# Reshaping a minibinder against a DUF1573 protein

The binder covers a patch of β-strands and neighbouring loops, mixing hydrophobic, polar and charged side chains, on a DUF1573 domain-containing protein from Flavobacteriaceae. All structures and binding effects here are computed, not measured.

Target sequence: MKKILLVAVLSIMGVAHAQTPNANAKPATPQPAQPAQKVDGPQITFENETIDYGTIPHNADGNREFVFVNTGNKPLIIESAQGSCGCTVPTTPKDPIQPGQRGVIGVRYATDRVGQFTKNVTVRSNAVGNEIKVLTIKGNVLQAPQPERTTPVKS

Starting binder, a helical protein of 87 residues: SEEEKRRRRERMEKEKKIMIKLLKKLYKKYGAQEFKLLIKVLENHNMDDEAVEDFISVLENMEKTKNKELKKIFKELKKIYKKLMLQ

The two are predicted to dock like this:
């Protein structure tokens, strides 16, 4: 009787008590927040994965920094970082980042490019489970004050 | 004309949705995090010609993978995306 088997499965689920699964009696205790996952290996955790330049003048300083921490237990190696255009030039630390230490992915946007922008930096590392990260920069570059012919209407 | 520019952006937004659906299927099939990240990139951009060029560059960055099967998939995605967006 296949329908009896189905009812038995639903009854088990409806009991809502810790089974003896071979793996996990997970406590029902509410967790205020799980602590940061402790990973065996390097791990990369950025303070912010998006930087908004806001509205900036033409040729304003285009340099910004993505700060990260090695939240793992092994040295973190940044293998590469690549911008989504030549207008977005990342820099990376060359030395391993030790557990608990901060590192920086630098980025320079070409602020001679007028207008709103959204660009990406693809970061590759040996971080376990996060070997690739995609960071975002965005903002709006104002048009330069043009030396417009302000010989306006010839009087 | 401004109407033609508006229609172009609207078509690109529709094609973006098609691309996202394809990427979701690829993520289910292959499990590679690159597909999930590509979806995030597309969702963060309003479509215009520059956004199209930027996404192509992101795909080219993804092609640098050591996984030969994924490399082929990213090359095909780039072809599909260009056909969808550049006519």
């Amino acid at each position: 009787m296949k329908k009896i088997l189905l009812v038995a499965v639903l009854s088990i689920m409806g009991v809502a008590h810790a089974q003896t699964p071979n793996a996990n009696a997970k406590p029902a205790t509410p967790q205020p927040a799980q602590p940061a996952q402790k990973v065996d290996g390097p791990q990369i955790t950025f303070e912010n994965e998006t930087i908004d330049y806001g509205t900036i003048p033409h040729n304003a300083d285009g340099n910004r920094e993505f700060v990260f921490v090695n939240t793992g237990n092994k040295p973190l190696i940044i293998e590469s970082a690549q911008g989504s255009c030549g207008c977005t030039v990342p820099t990376t630390p060359k030395d391993p980042i030790q557990p608990g230490q901060r590192g920086v992915i630098g980025v320079r946007y070409a602020t001679d490019r007028v207008g709103q922008f959204t660009k990406n930096v693809t970061v590759r590392s040996n971080a376990v489970g996060n070997e690739i990260k995609v960071l975002t920069i965005k903002g709006n570059v104002l048009q330069a004050p043009q030396p417009e012919r302000t010989t306006p209407v010839k009087s | 004309s401004e109407e033609e520019k508006r229609r172009r952006r609207e078509r690109m937004e529709k094609e973006k949705k098609i691309m996202i659906k394809l990427l979701k299927k690829l993520y289910k099939k292959y499990g590679a995090q690159e597909f999930k990240l590509l979806i995030k990139v597309l969702e963060n951009h309003n479509m215009d010609d520059e956004a199209v060029e930027d996404f192509i560059s992101v795909l080219e960055n993804m092609e640098k993978t050591k996984n030969k099967e994924l490399k082929k998939i990213f090359k095909e995605l780039k072809k599909i995306y260009k056909k969808l967006m550049l006519q």

## Leu37→Ile/Val41→Glu/Asn61→Arg

What happens when three interface residues change at once?

Prediction: The variant is predicted to bind far worse than the start and has no reliable pose. Binder Leu37 originally rests on target Ile132 and Val134, Val41 on target Asn120, and Asn61 on target Gln82. The new charges may suit these uncharged partners poorly, but no single change can be blamed.

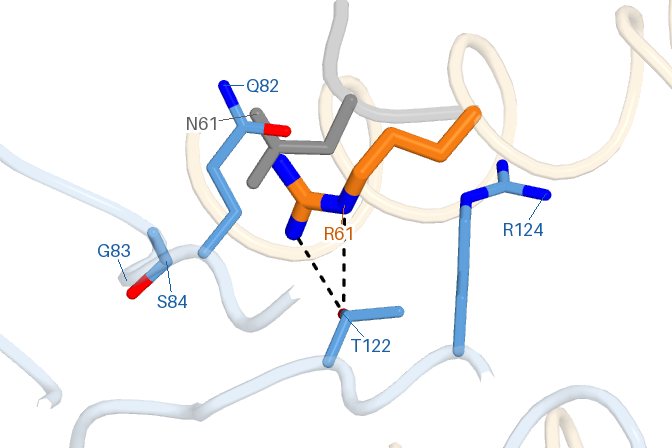
Asn61→Arg near target Gln82, Thr122 and Arg124, with the old side chain gray, the new one orange and target residues blue. These views use one predicted model apiece and draw its polar contacts as dashes; some don't hold up in repeat predictions, and the text doesn't count them.

## Val58→Ala

What does a smaller side chain do here?

Prediction: Far worse binding is predicted, with no dependable placement. Binder Val58 only grazes target Ser84 and Asn120, so its contacts hardly explain the loss. Its bulk may help seat helix 3.

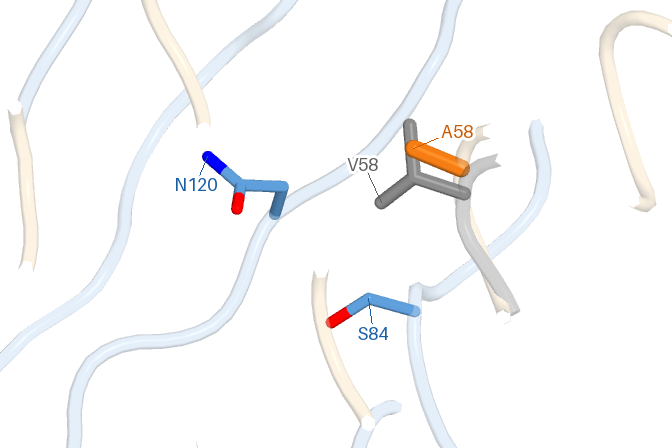
Val58→Ala by target Ser84 and Asn120, overlaid on the earlier pose.

## Asp54→Lys

How does reversing this charge play out?

Prediction: This variant is predicted to bind far worse, and its pose is uncertain. Binder Asp54 lies against target Ser84 and forms a salt bridge with target Lys119. Lysine probably replaces that attraction with repulsion.

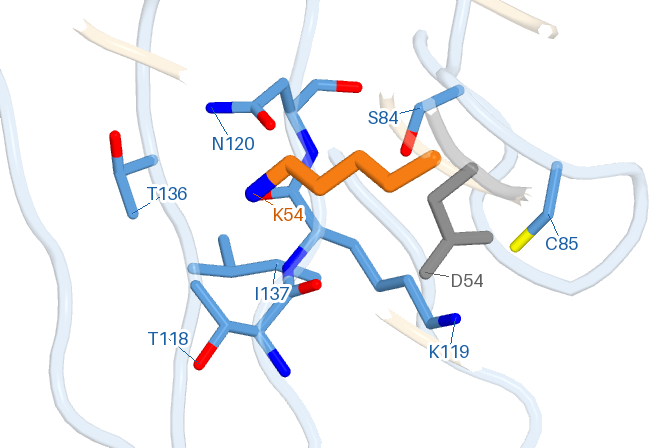
Asp54→Lys by target Ser84 and Lys119, overlaid on the earlier pose.

## Leu37→Glu

What if an acid replaces this leucine?

Prediction: The variant is predicted to bind far better and becomes the working design. Where leucine offers hydrophobic contact with target Ile132 and Val134, Glu37 forms a salt bridge with target Lys133 and a hydrogen bond to the Val134 backbone. These apparently outweigh the nearby negative charge of target Glu49. The binder also shifts: its Asp54 and Asn61 gain hydrogen bonds to target Ser84 and Thr122 respectively, and its Val58 settles against target Asn120.

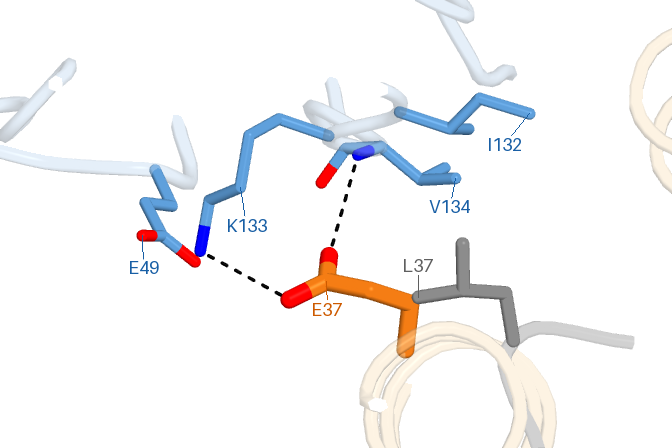
Leu37→Glu among target Glu49, Ile132, Lys133 and Val134.

## Lys28→Asn/Glu37→Leu/Lys64→His

How does leucine fare when it returns alongside two lysine replacements?

Prediction: Modelled binding is far worse than for the working design. Binder Leu37 gives up the salt bridge and backbone hydrogen bond, a likely cause given the isolated comparison of leucine with glutamate. Binder His64 also loses lysine's hydrogen bond to target Gln82, while position 28 has no lasting contact either way.

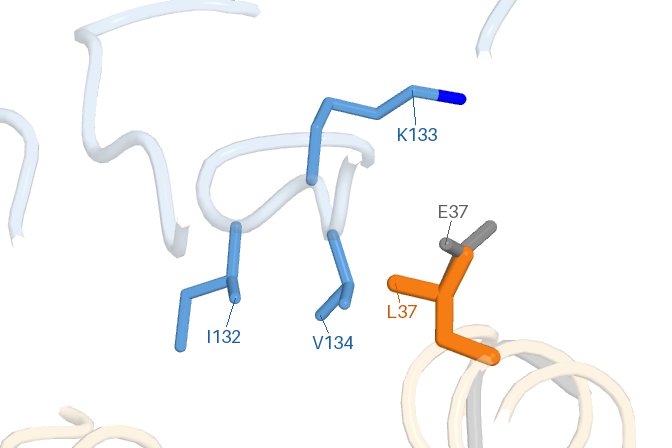
Glu37→Leu by target Ile132, Lys133 and Val134, with the old binder overlaid on the new pose.

## Val41→Ile

What difference does one extra carbon make?

Prediction: With isoleucine, the design is predicted to bind far worse. Both side chains sit against target Asn120 and Val134, but the binder moves and its Asn61 loses the hydrogen bond to target Thr122. The space may be too tight for anything longer than valine.

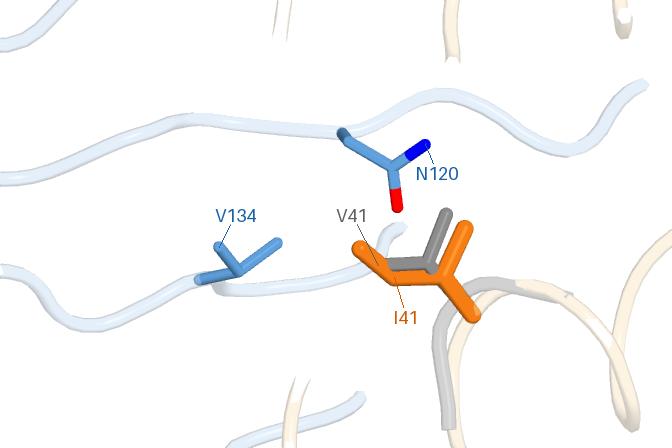
Val41→Ile by target Asn120 and Val134, with the old binder overlaid on the new pose.

## Glu37→Ser/Glu50→Arg/Lys64→Glu

What follows from removing one charge and reversing two?

Prediction: Binding is predicted to be far worse, and the pose moves. Binder Ser37 touches target Val134 without glutamate's polar bonds. Binder Arg50 forfeits salt bridges to target Arg113 and Lys119, and binder Glu64 lacks the hydrogen bond to target Gln82. Any of these losses could contribute.

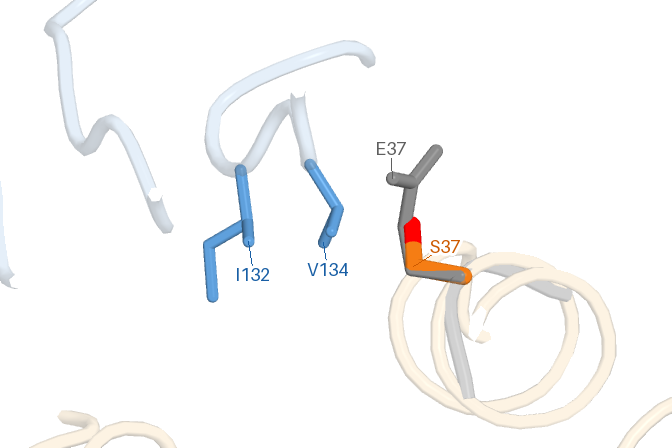
Glu37→Ser by target Ile132 and Val134, with the old binder overlaid on the new pose.

## Thr65→Met

How does a longer, less polar loop residue behave?

Prediction: It is predicted to make the design bind far better, and Met65 joins Glu37 in the working design. Threonine brushes target Arg124, whereas methionine lightly meets target Glu131 and Ile132. The benefit may be indirect: binder Glu34 gains hydrogen bonds to the backbone of those two residues, and binder Lys66 pairs with target Glu79. In exchange, Glu34 loses its packing against Ile132, and binder Asn61 its hydrogen bonds to target Thr122 and Arg124.

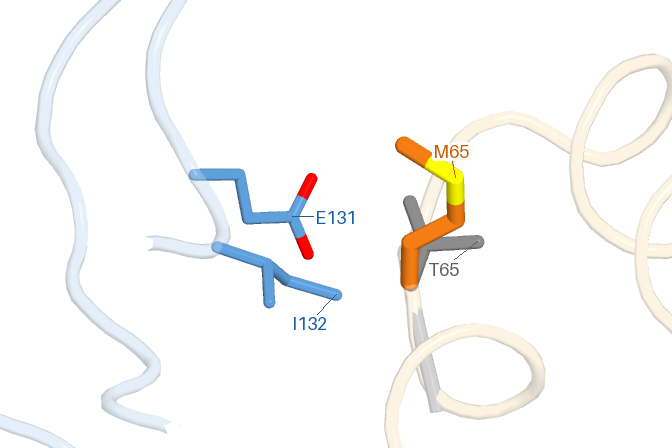
Thr65→Met by target Glu131 and Ile132, with the old binder overlaid on the new pose.

## Leu22→Ile/Glu50→Asp/Val58→Thr

What comes of three swaps between similarly sized residues?

Prediction: Together they are predicted to make binding far worse. Binder Ile22 loses contact with target Val9, and the shorter Asp50 reaches target Lys119 but no longer Arg113. Binder Thr58 hydrogen-bonds to target Asn120 in place of valine's packing. The binder shifts, losing the new polar bonds of its Glu34 and Lys66. The three contributions cannot be separated.

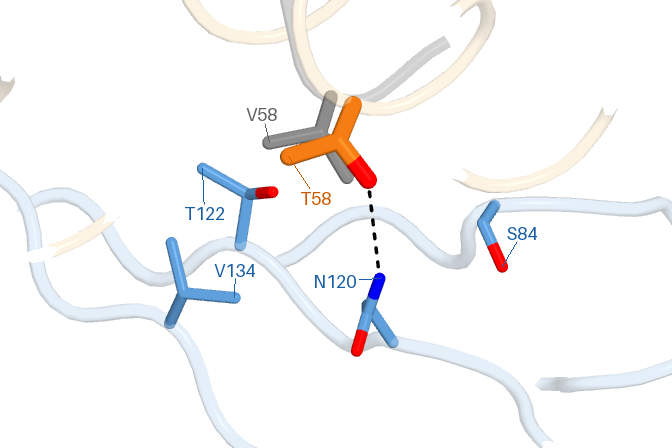
Val58→Thr among target Ser84, Asn120, Thr122 and Val134.

## His45→Gln

What happens when this loop histidine becomes glutamine?

Prediction: Computed binding is about the same, so the working design stands. Histidine leans on target Thr118 and hydrogen-bonds to target Asn120, while glutamine only skims Asn120. Those contacts seem dispensable, or are offset as binder Glu34 regains packing against target Ile132.

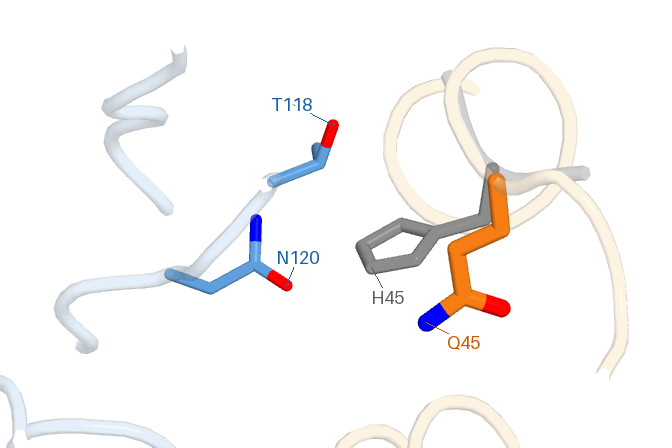
His45→Gln beside target Thr118 and Asn120.

## Gln33→Asn

What does shortening this amide do?

Prediction: The variant is predicted to bind about as well and is not kept. Glutamine scarcely meets target Gly129 and Asn130, whereas asparagine hydrogen-bonds to the Gly129 backbone and to Asn130. Such bonds may merely replace bonds to water. Elsewhere, binder Ile18 gains contact with target Leu5, and binder Lys29 loses a hydrogen bond to the target's Met13 backbone.

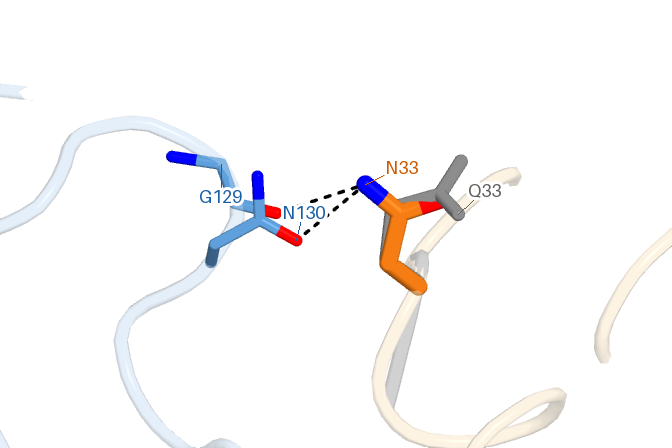
Gln33→Asn beside target Gly129 and Asn130.

## His45→Gln/Asp48→Asn/Met62→Phe

How do two loop changes combine with an aromatic ring on helix 3?

Prediction: The variant is predicted to bind better, and all three changes enter the working design. Binder Met62 contacts only target Ile132, while Phe62 spreads across target Thr122, Ile132 and Val134. Neither new loop residue keeps a steady hold on the target. Since His45→Gln alone is neutral, the ring is the likeliest contributor, though it is never tested separately.

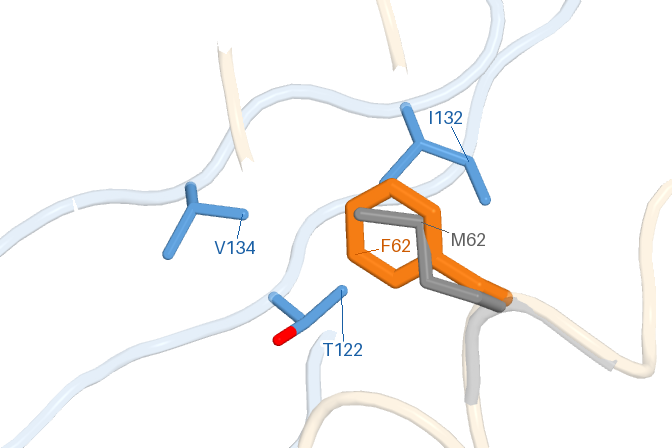
Met62→Phe with target Thr122, Ile132 and Val134.

## Asn61→Val

What if this polar residue turns hydrophobic?

Prediction: Expected binding is essentially unchanged, and asparagine stays. Valine retains contact with target Gln82 and Thr122 and adds Arg124. That gain may be cancelled as binder Lys64 leaves Arg124 and binder Glu34 loses its contacts with target Ile132.

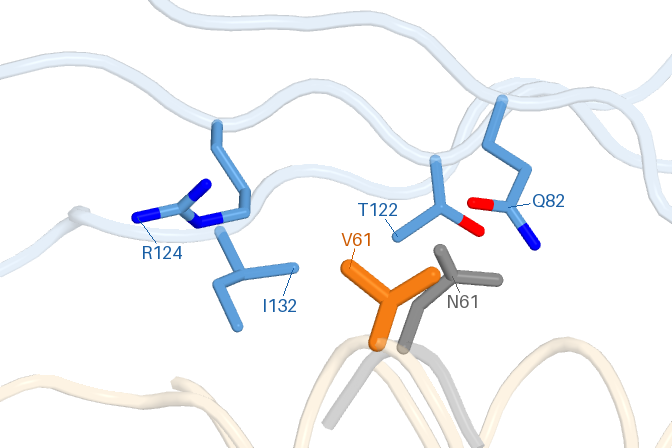
Asn61→Val among target Gln82, Thr122, Arg124 and Ile132.

## Val58→Ile/Asn61→Val/Tyr81→Phe

What is the effect of making three side chains more hydrophobic?

Prediction: The variant is predicted to bind much like the working design, which is retained. Binder Ile58 touches target Ser84 as well as Asn120, Val61 again adds target Arg124, and position 81 stays off the interface. Meanwhile, binder Asp54 and Ser57 lose packing against target Lys119 and Ser84. In this combination, position 58 appears to tolerate extra bulk.

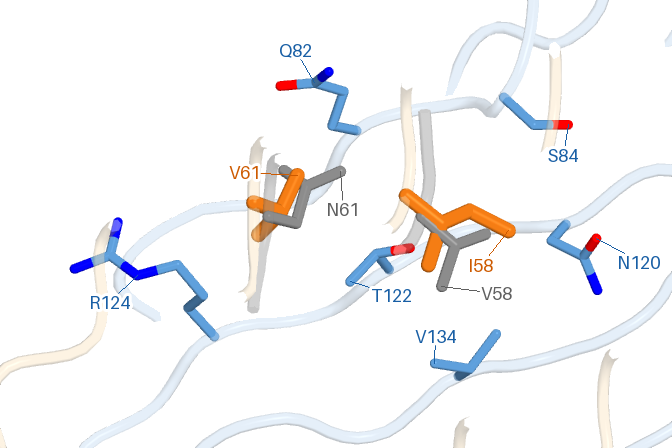
Val58→Ile/Asn61→Val near target Gln82, Ser84, Asn120, Thr122 and Arg124.

## Leu26→Trp/Lys29→Tyr/Glu37→Leu

What do two aromatics on helix 1 do together with leucine at position 37?

Prediction: This combination is predicted to bind far worse. In a shifted pose, binder Trp26 loses leucine's contact with target Ile12, and position 29 moves from target His17 to Ile4. Binder Leu37 lies on target Ile132 and Val134, but the polar bonds of binder Glu37 and Glu34 disappear. Losing Glu37 plausibly explains much of this, leaving the aromatics' own effect unclear.

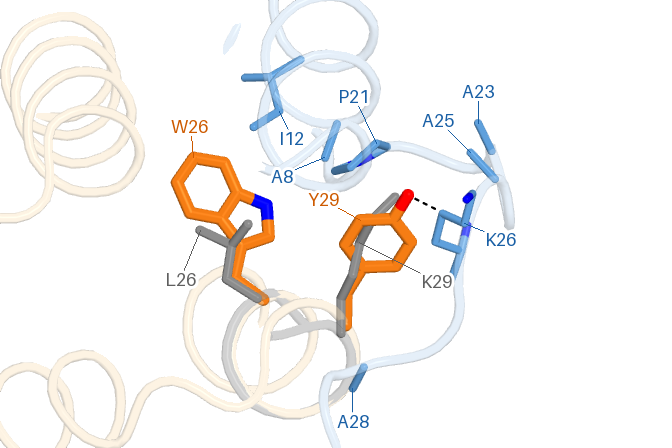
Leu26→Trp/Lys29→Tyr with target Ala8, Ile12, Pro21 and Lys26, the old binder overlaid on the new pose.

## Gln33→Asn

How does this change fare in the current working design?

Prediction: Modelled binding again stays level, and glutamine remains. Asparagine once more turns glancing contact into hydrogen bonds with target Asn130 and the Gly129 backbone, this time with no losses elsewhere. Extra hydrogen bonds need not improve predicted affinity.

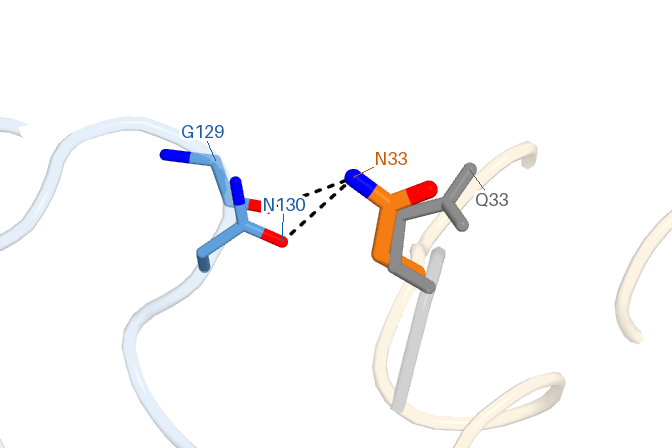
Gln33→Asn next to target Gly129 and Asn130.

## What this target wants from a binder

The best design carries Leu37→Glu/His45→Gln/Asp48→Asn/Met62→Phe/Thr65→Met and is predicted to bind far better than the start.

Final sequence: SEEEKRRRRERMEKEKKIMIKLLKKLYKKYGAQEFKELIKVLENQNMNDEAVEDFISVLENFEKMKNKELKKIFKELKKIYKKLMLQ

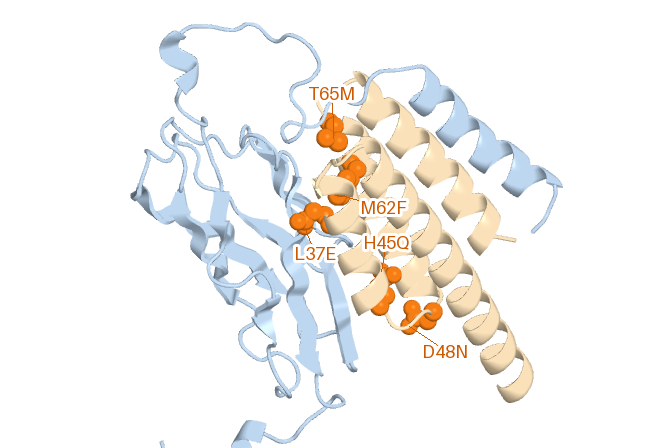
The final complex, with the target pale blue, the binder pale orange and side chains that differ from the start as orange spheres.

The predictions favor acidic binder residues facing the target's basic ones: Glu37 for Lys133 and the adjacent Val134 backbone, Asp54 for Lys119, and, on evidence from combined changes only, Glu50 for Arg113 and Lys119. They also favor well-fitted hydrophobic binder residues: valine at 41 and valine or isoleucine at 58 against target Asn120, methionine at 65 beside target Glu131 and Ile132, and probably phenylalanine at 62 over target Thr122, Ile132 and Val134. Binder Glu34, Lys40 and Lys66 add polar bonds, and helices 1 and 4 meet the target's N-terminal helix, though no variant isolates these contributions.

The predictions argue against removing Glu37, putting a positive charge at 54, enlarging Val41 or shrinking Val58. Additional contacts from binder positions 33 and 61 bring no predicted gain.